# Shaping a minibinder against a DnaB-like N-terminal domain protein

The target was a DnaB-like helicase N-terminal domain-containing protein from Alphaproteobacteria, and the sequence used may represent just one domain of it.

Target sequence: MCNALSPEKAVIWSVLHGLEPAGPLSADHFTLPAYRVWFACAQALRDGGEAVREDTMIRALRDAGHHPGRAELRSLKRLLGNPPPPRIRGNAGLLAQALLDRHAGRRMHIERLIN

Starting binder, 65 residues: MSEAEAEELFFRELEDEFSNPAGIQNFIEILSEILDNRGDLTPQQRRILEAIRARLRRKLAEKLA

In silico complex, binder last:
Amino acid sequence: MCNALSPEKAVIWSVLHGLEPAGPLSADHFTLPAYRVWFACAQALRDGGEAVREDTMIRALRDAGHHPGRAELRSLKRLLGNPPPPRIRGNAGLLAQALLDRHAGRRMHIERLIN
Amino acid sequence: MSEAEAEELFFRELEDEFSNPAGIQNFIEILSEILDNRGDLTPQQRRILEAIRARLRRKLAEKLA
Repeated sequence: MCNALSPEKAVIWSVLHGLEPAGPLSADHFTLPAYRVWFACAQALRDGGEAVREDTMIRALRDAGHHPGRAELRSLKRLLGNPPPPRIRGNAGLLAQALLDRHAGRRMHIERLIN
Repeated sequence: MSEAEAEELFFRELEDEFSNPAGIQNFIEILSEILDNRGDLTPQQRRILEAIRARLRRKLAEKLA
């Protein structure tokens, strides 16, 4: 249970449940392709005034042309069906900041090559 | 520092980042965005970024094989 948790998983889990992390999080801050698509779909649903649920997410994924396999769907359904544990809910902002910092750090390493 | 030395330093410094295929893919995406959108890159700067991206693409293919 706890050995399967990553900062990216913790953040996307919070996002799926409407816990708004601090900062300007975007799909680009996730490295896992599935999480990037899940974030974009959840954001699109909320922007359209729709709740993020299993049925709405599956529709949004299909509309985006994303065809998840069985394991990806099972993971998504599990996260949607279970609220994040208190340690994730209480730390969503810090975990999101860690993703922002990682992305900025990766970009900085590349920028150093050209400056 | 030569282009080859800059490339080797980049890979040595970030070795842990490249153990994860998702990390490799993210670096490729950032490099591609810079190469496509930065019009002010010198030919030398472009060559360095392209060489690194090519090497990352090979590393990604090896991990996914």

The site centred on the target's C-terminal helix, where His103, Arg106, Arg107, His109, Glu111 and Arg112 surrounded the hydrophobic Ile110, Leu113 and Ile114. The target's Asp28, Thr31 and Arg36 lay at one edge. Below, substitutions are always in the binder, and residues numbered above 100 always belong to the target.

Every structure and every effect on binding described here came from computation, not experiment. Each step modified the current lead, initially the starting binder, and was compared with it.

## Step 1: A22I+E33R

With A22I+E33R included, the binder was predicted to fall far short of the starting design. No reliable pose emerged. In the binder's third helix, Ala22 had grazed the target's Thr31 and Leu32, while Glu33 had formed a salt bridge with Arg107. An arginine facing Arg107 may have been repelled, although the bulkier Ile22 could also have contributed.

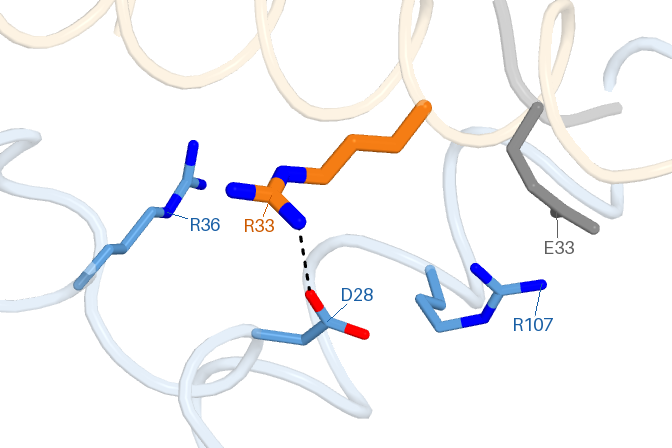
E33R near the target's Asp28, Arg36 and Arg107, with the old side chain in gray, the new one in orange and target residues in blue. The close-ups each come from a single predicted structure, whose polar contacts are dashed; the text goes by what most predictions agree on, which may be fewer bonds.

## Step 2: I30W+I34L

I30W+I34L left the modelled hold on the target much looser, with no dependable placement of the binder. Both isoleucines, a turn apart on the third helix, had packed against Arg107 and Ile110. Tryptophan may have been too large for that space, and leucine branches differently from isoleucine, but their effects could not be separated.

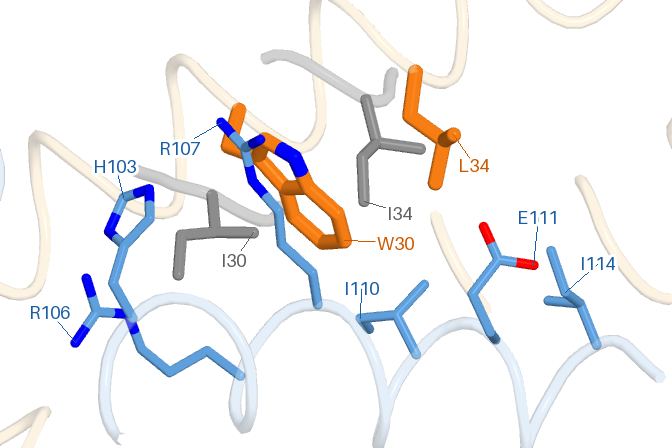
I30W+I34L beside the target's His103, Arg106, Arg107, Ile110, Glu111 and Ile114.

## Step 3: A22G+G23I+F27Y

Predicted binding with A22G+G23I+F27Y improved, and this variant became the current lead. All three positions lay in the third helix. Gly22 still brushed the target's Thr31, and Ile23 now packed against it, whereas Gly23 had only skimmed Arg106. Tyr27 kept the phenylalanine's packing on Arg106 and Ile110 and also reached His109.

Elsewhere, the binder's Asn26 gave up packing on the target's Thr31 and gained a hydrogen bond to the backbone of its Asp28. Phe10 lost contact with His109, and Glu17 lost its salt bridge to Arg106. The new packing presumably outweighed these losses, though no single substitution could be credited.

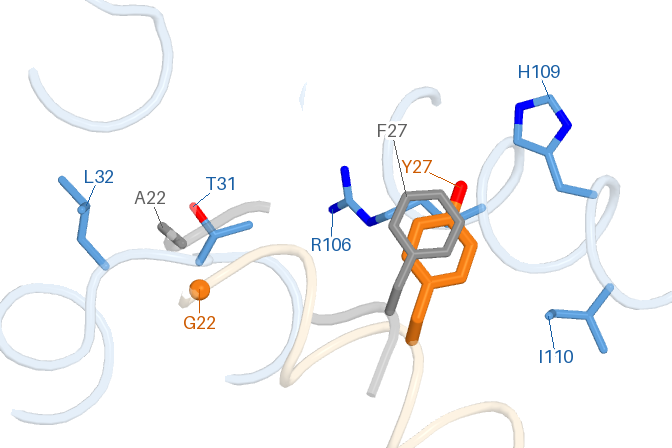
F27Y and A22G with the target's Thr31, Leu32, Arg106, His109 and Ile110.

## Step 4: L31R+E33W+I34E

Adding L31R+E33W+I34E was expected to make binding much weaker. The complex could not be modelled with confidence. The binder's Leu31 and Ile34 had covered Ile110 from the third helix, and Glu33 had paired with Arg107. Placing charges against a hydrophobic side chain was probably costly, since they would shed water with little in return.

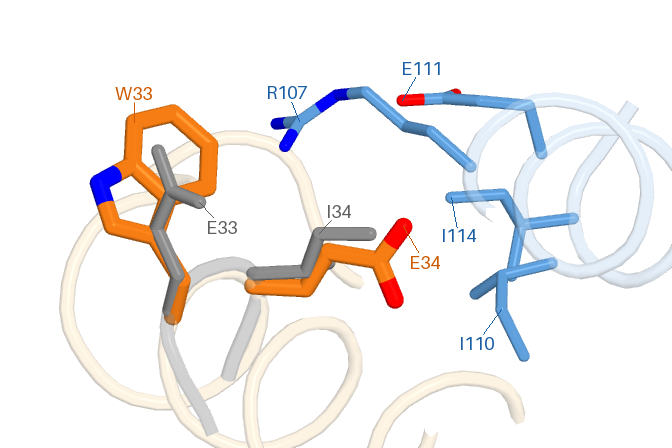
E33W and I34E, with the variant laid onto the earlier design's pose, near the target's Arg107, Ile110, Glu111 and Ile114.

## Step 5: L14Y+N26S

With L14Y+N26S in place, the binder was predicted to outbind the current lead by a wide margin, and it took over that role. Tyr14, in the loop after the first helix, packed on His109 as leucine had. The smaller Ser26 kept asparagine's hydrogen bond and packing with Arg106 but dropped the bond to the target's Asp28.

The telling changes were nearby. The binder's Phe10 regained its packing on His109 and hydrogen-bonded to it through the backbone, and Tyr27 also bonded to that histidine. Although Arg38 lost its salt bridge to Glu111, the pair appeared to settle an aromatic cluster around His109.

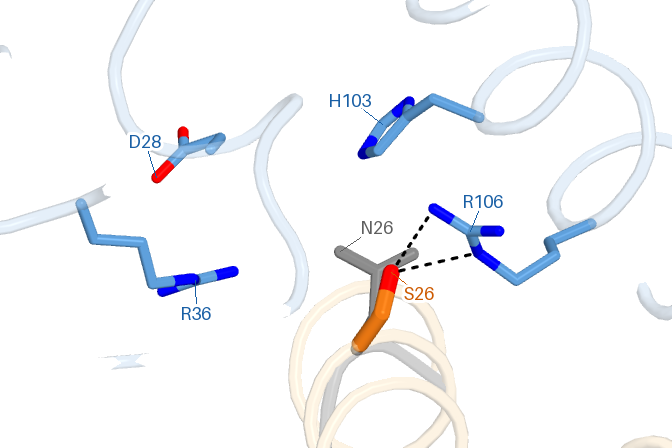
N26S among the target's Asp28, Arg36, His103 and Arg106.

## Step 6: A4E+L9A

A4E+L9A loosened the computed grip on the target. Neither first-helix position made a steady target contact before or after. Nevertheless, Phe10 lost its hydrogen bond and packing with His109, and Tyr27 stopped packing there. The effect was presumably indirect, perhaps through a shift in how the first helix sat.

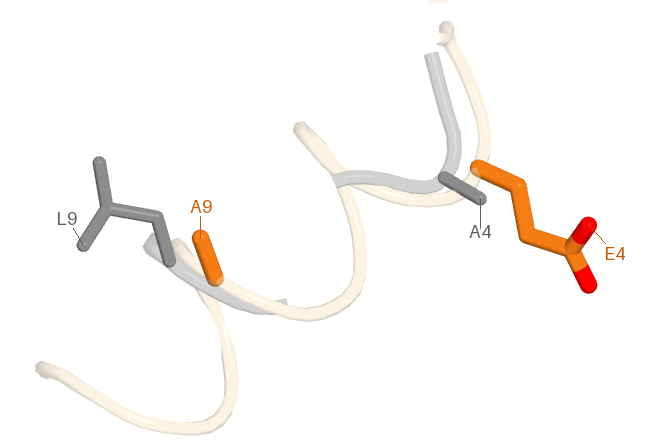
A4E+L9A, with no target residue close enough to be drawn.

## Step 7: I23L+L49Y

Modelled binding with I23L+L49Y worsened sharply. The binder's residue 23 moved from the target's Thr31 to Arg106. In the fourth helix, Leu49 had packed on Leu113 and Ile114; tyrosine kept Ile114 but exchanged Leu113 for Ile110, also bonding to the latter's backbone. Meanwhile Phe10 let go of His109, and Tyr27 no longer packed on it. The new contacts seem to have come at the price of the overall fit.

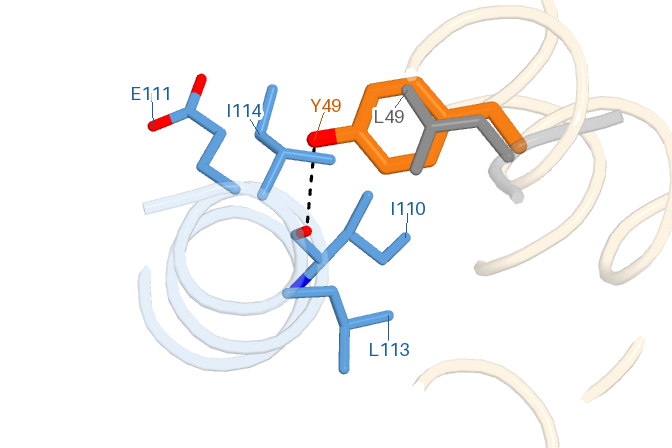
L49Y against the target's Ile110, Glu111, Leu113 and Ile114.

## Step 8: Y14F+Y27F+L49V

Introducing Y14F+Y27F+L49V was predicted to weaken binding greatly. Phe14 still packed on His109, but Phe27, lacking the hydroxyl, lost both its bond and its packing there. The shorter Val49 kept Ile114 and no longer reached Leu113. Phe10 also left His109, and Ile30 left Ile110.

The binder's Ala6 and Leu9 picked up Leu113, and Gln45 bonded to Asn115, apparently without compensating. The result suggested a role for the Tyr27 hydroxyl but did not isolate it.

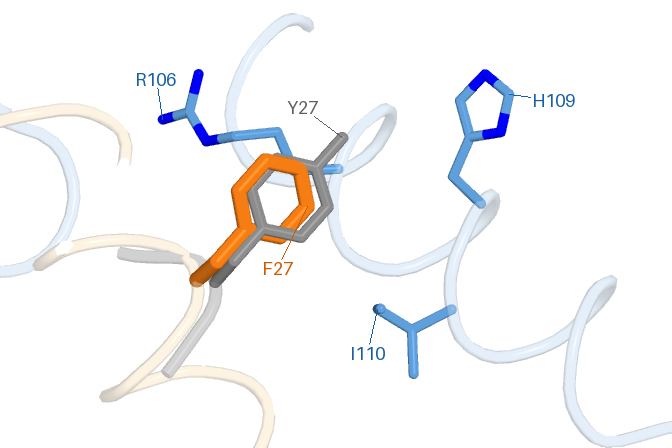
Y27F beside the target's Arg106, His109 and Ile110.

## Step 9: S19A+E62R

Carrying S19A+E62R, the binder was expected to track the current lead closely, and the pair was not kept. Position 19 in the second helix and position 62 in the fourth had no lasting contact with the target in either form, which probably explains why even a charge reversal was tolerated.

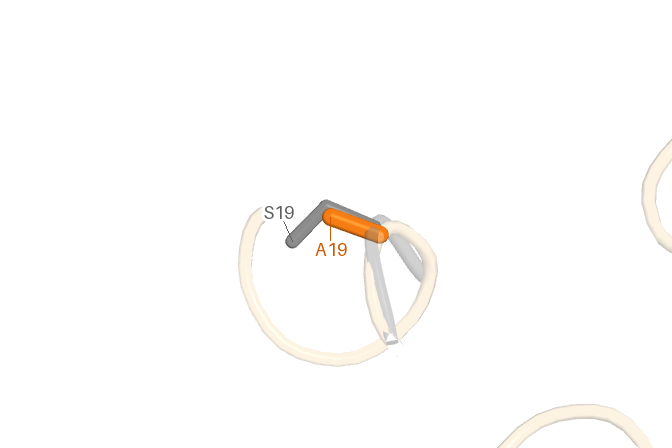
S19A, with no target residue near enough to be shown.

## Step 10: E29N+K63L

E29N+K63L left the predicted hold about as it was, so the current lead stayed. The binder's Glu29, in the third helix, had formed a salt bridge with the target's Arg36 while sitting close to the like-charged Asp28. Asparagine only grazed them, so attraction and repulsion may have disappeared together. Position 63, near the binder's end, remained off the interface.

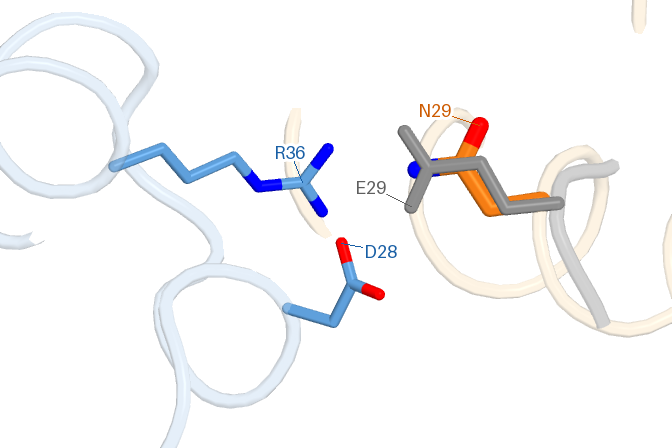
E29N next to the target's Asp28 and Arg36.

## Step 11: Y14L+S26N+L31N

Computed binding with Y14L+S26N+L31N worsened. The first two substitutions reversed step 5. Leu14 still packed on His109 and Asn26 still engaged Arg106, but the hydrogen bonds from Phe10 and Tyr27 to His109 vanished, supporting the idea that Tyr14 and Ser26, singly or together, organised that region. The binder's polar Asn31 also scarcely reached Ile110, where leucine had packed, which may have added to the loss.

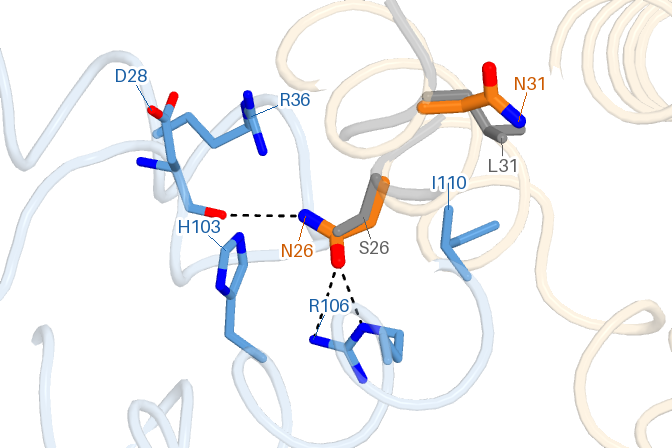
S26N and L31N with the target's Asp28, Arg36, His103, Arg106 and Ile110.

## Step 12: E33S+R38N

Adding E33S+R38N made little difference to predicted binding, and the pair was not carried forward. Ser33 gave up the salt bridge and only brushed Arg107, while loop residue 38 remained in glancing contact with Ile114. The bridge thus looked dispensable, so its loss alone was unlikely to explain steps 1 and 4.

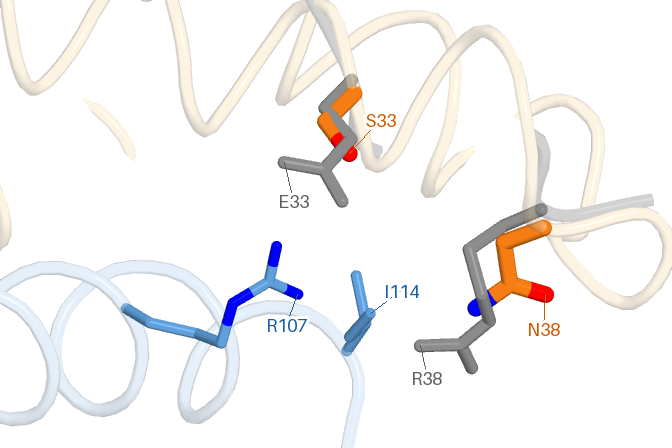
E33S+R38N near the target's Arg107 and Ile114.

## Step 13: Y14D+Y27K+I30E

With Y14D+Y27K+I30E present, the binder was predicted to perform far below the current lead. No trustworthy pose was found. Both tyrosines had packed on His109, Tyr27 also covering Arg106 and Ile110, and Ile30 had nestled among His103, Arg106, Arg107 and Ile110. Although glutamate might seem suited to those arginines, three charged replacements probably removed too much nonpolar surface.

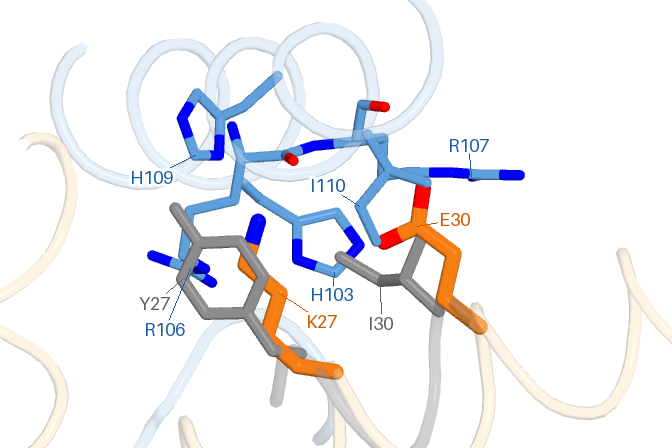
Y27K and I30E facing the target's His103, Arg106, Arg107, His109 and Ile110.

## Step 14: A6V+Y14M+E33H

A6V+Y14M+E33H slackened the modelled hold on the target. Val6, in the first helix, packed on Leu113, which alanine had only grazed. Met14 stayed on His109, and His33 lost the salt bridge to Arg107.

The binder's Glu13 gained a hydrogen bond to His109, and Arg38 paired with Glu111 again. However, Phe10's backbone bond and Tyr27's packing on His109 disappeared, as did Ile30's packing on Ile110. These central contacts seemed to matter more than the gains.

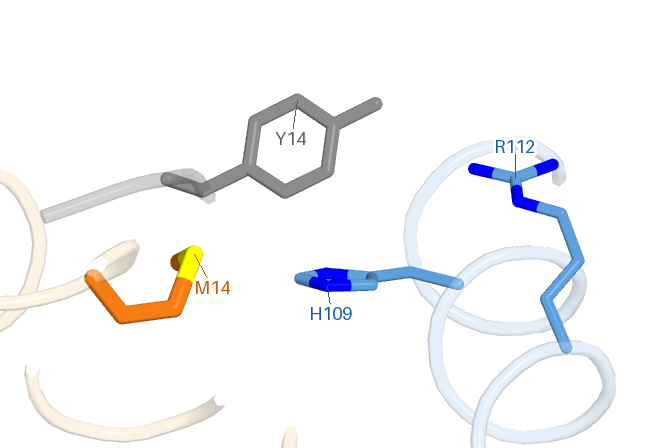
Y14M beside the target's His109 and Arg112.

## Step 15: R38V+L49P

Predicted binding with R38V+L49P declined. Val38 lost arginine's faint contact with Ile114, and Pro49 kept Ile114 but lost Leu113. Proline lacks a backbone NH and may have distorted the fourth helix. Phe10 again came away from His109, and Tyr27 stopped packing on it, as had happened with tyrosine at position 49.

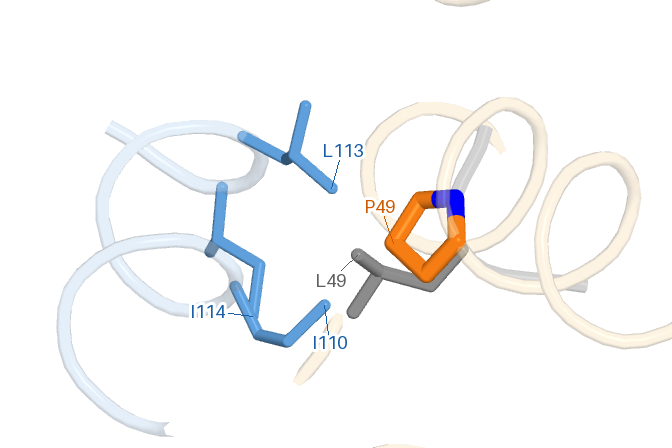
L49P with the target's Ile110, Leu113 and Ile114.

## Step 16: F10L+L41I

Adding F10L+L41I was expected to make binding far weaker. Phe10 had spanned His109, Ile110 and Leu113, whereas leucine reached only Leu113 and lost the backbone bond to His109. In the loop before the fourth helix, Ile41 merely skimmed Ile114, where leucine had packed.

Ile30 also left Ile110 and Leu49 left Leu113, despite new contacts from Leu9 to Leu113 and Arg38 to Glu111. Side-chain shape evidently mattered here beyond hydrophobicity alone.

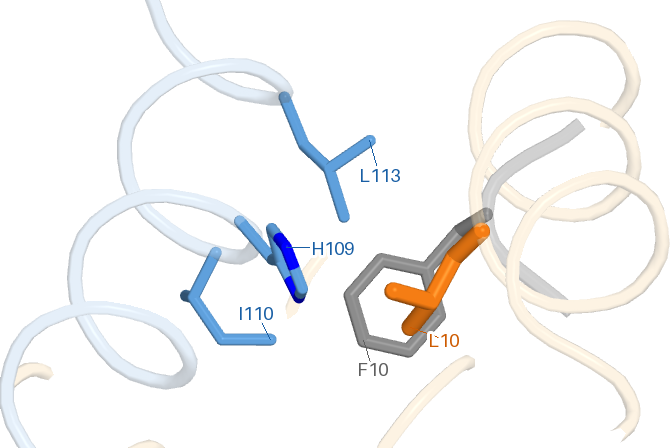
F10L against the target's His109, Ile110 and Leu113.

## The resulting design

The best design overall was that of step 5, carrying L14Y+A22G+G23I+N26S+F27Y. It was predicted to bind far better than the start, with a confidently modelled interface that also included a salt bridge from the binder's Glu13 to Arg112.

Final sequence: MSEAEAEELFFREYEDEFSNPGIIQSYIEILSEILDNRGDLTPQQRRILEAIRARLRRKLAEKLA

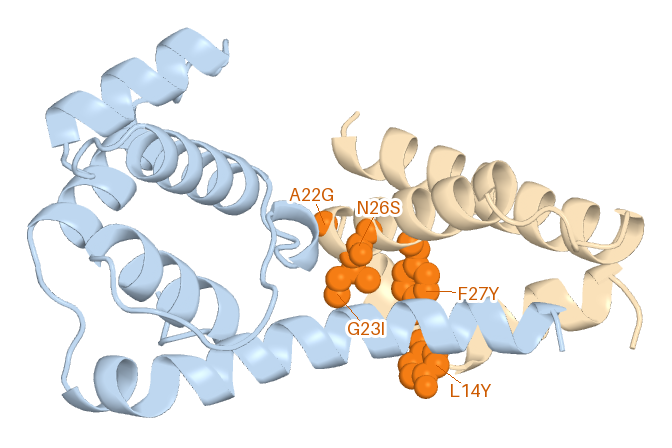
The whole final complex, with the target in pale blue, the binder in pale orange and side chains that differ from the start as orange spheres.

## What this target wants

The predictions favored an aromatic cluster around the target's His109, built from the binder's Phe10, Tyr14 and Tyr27, with hydrogen bonds from the Phe10 backbone and Tyr27. They also favored aliphatic cover along the same target helix: Ile30, Leu31 and Ile34 on Ile110, and Leu41, Ile48 and Leu49 over Leu113 and Ile114, with Gln45 bonding to the Ile114 backbone. At the edge, the preferred combination included a small, polar Ser26 on Arg106 and Ile23 on the target's Thr31. Because substitutions came in groups, these individual preferences remain inferences.

The salt bridges from the binder's Glu29 and Glu33 appeared optional when small neutral residues replaced them, and positions 19, 38, 62 and 63 tolerated change. The predictions argued against charges in the hydrophobic core of the interface, arginine or tryptophan facing Arg107, and reshaping the side chains at positions 10, 30 and 49. Even changes away from the target were disfavored when they disturbed the fit around His109.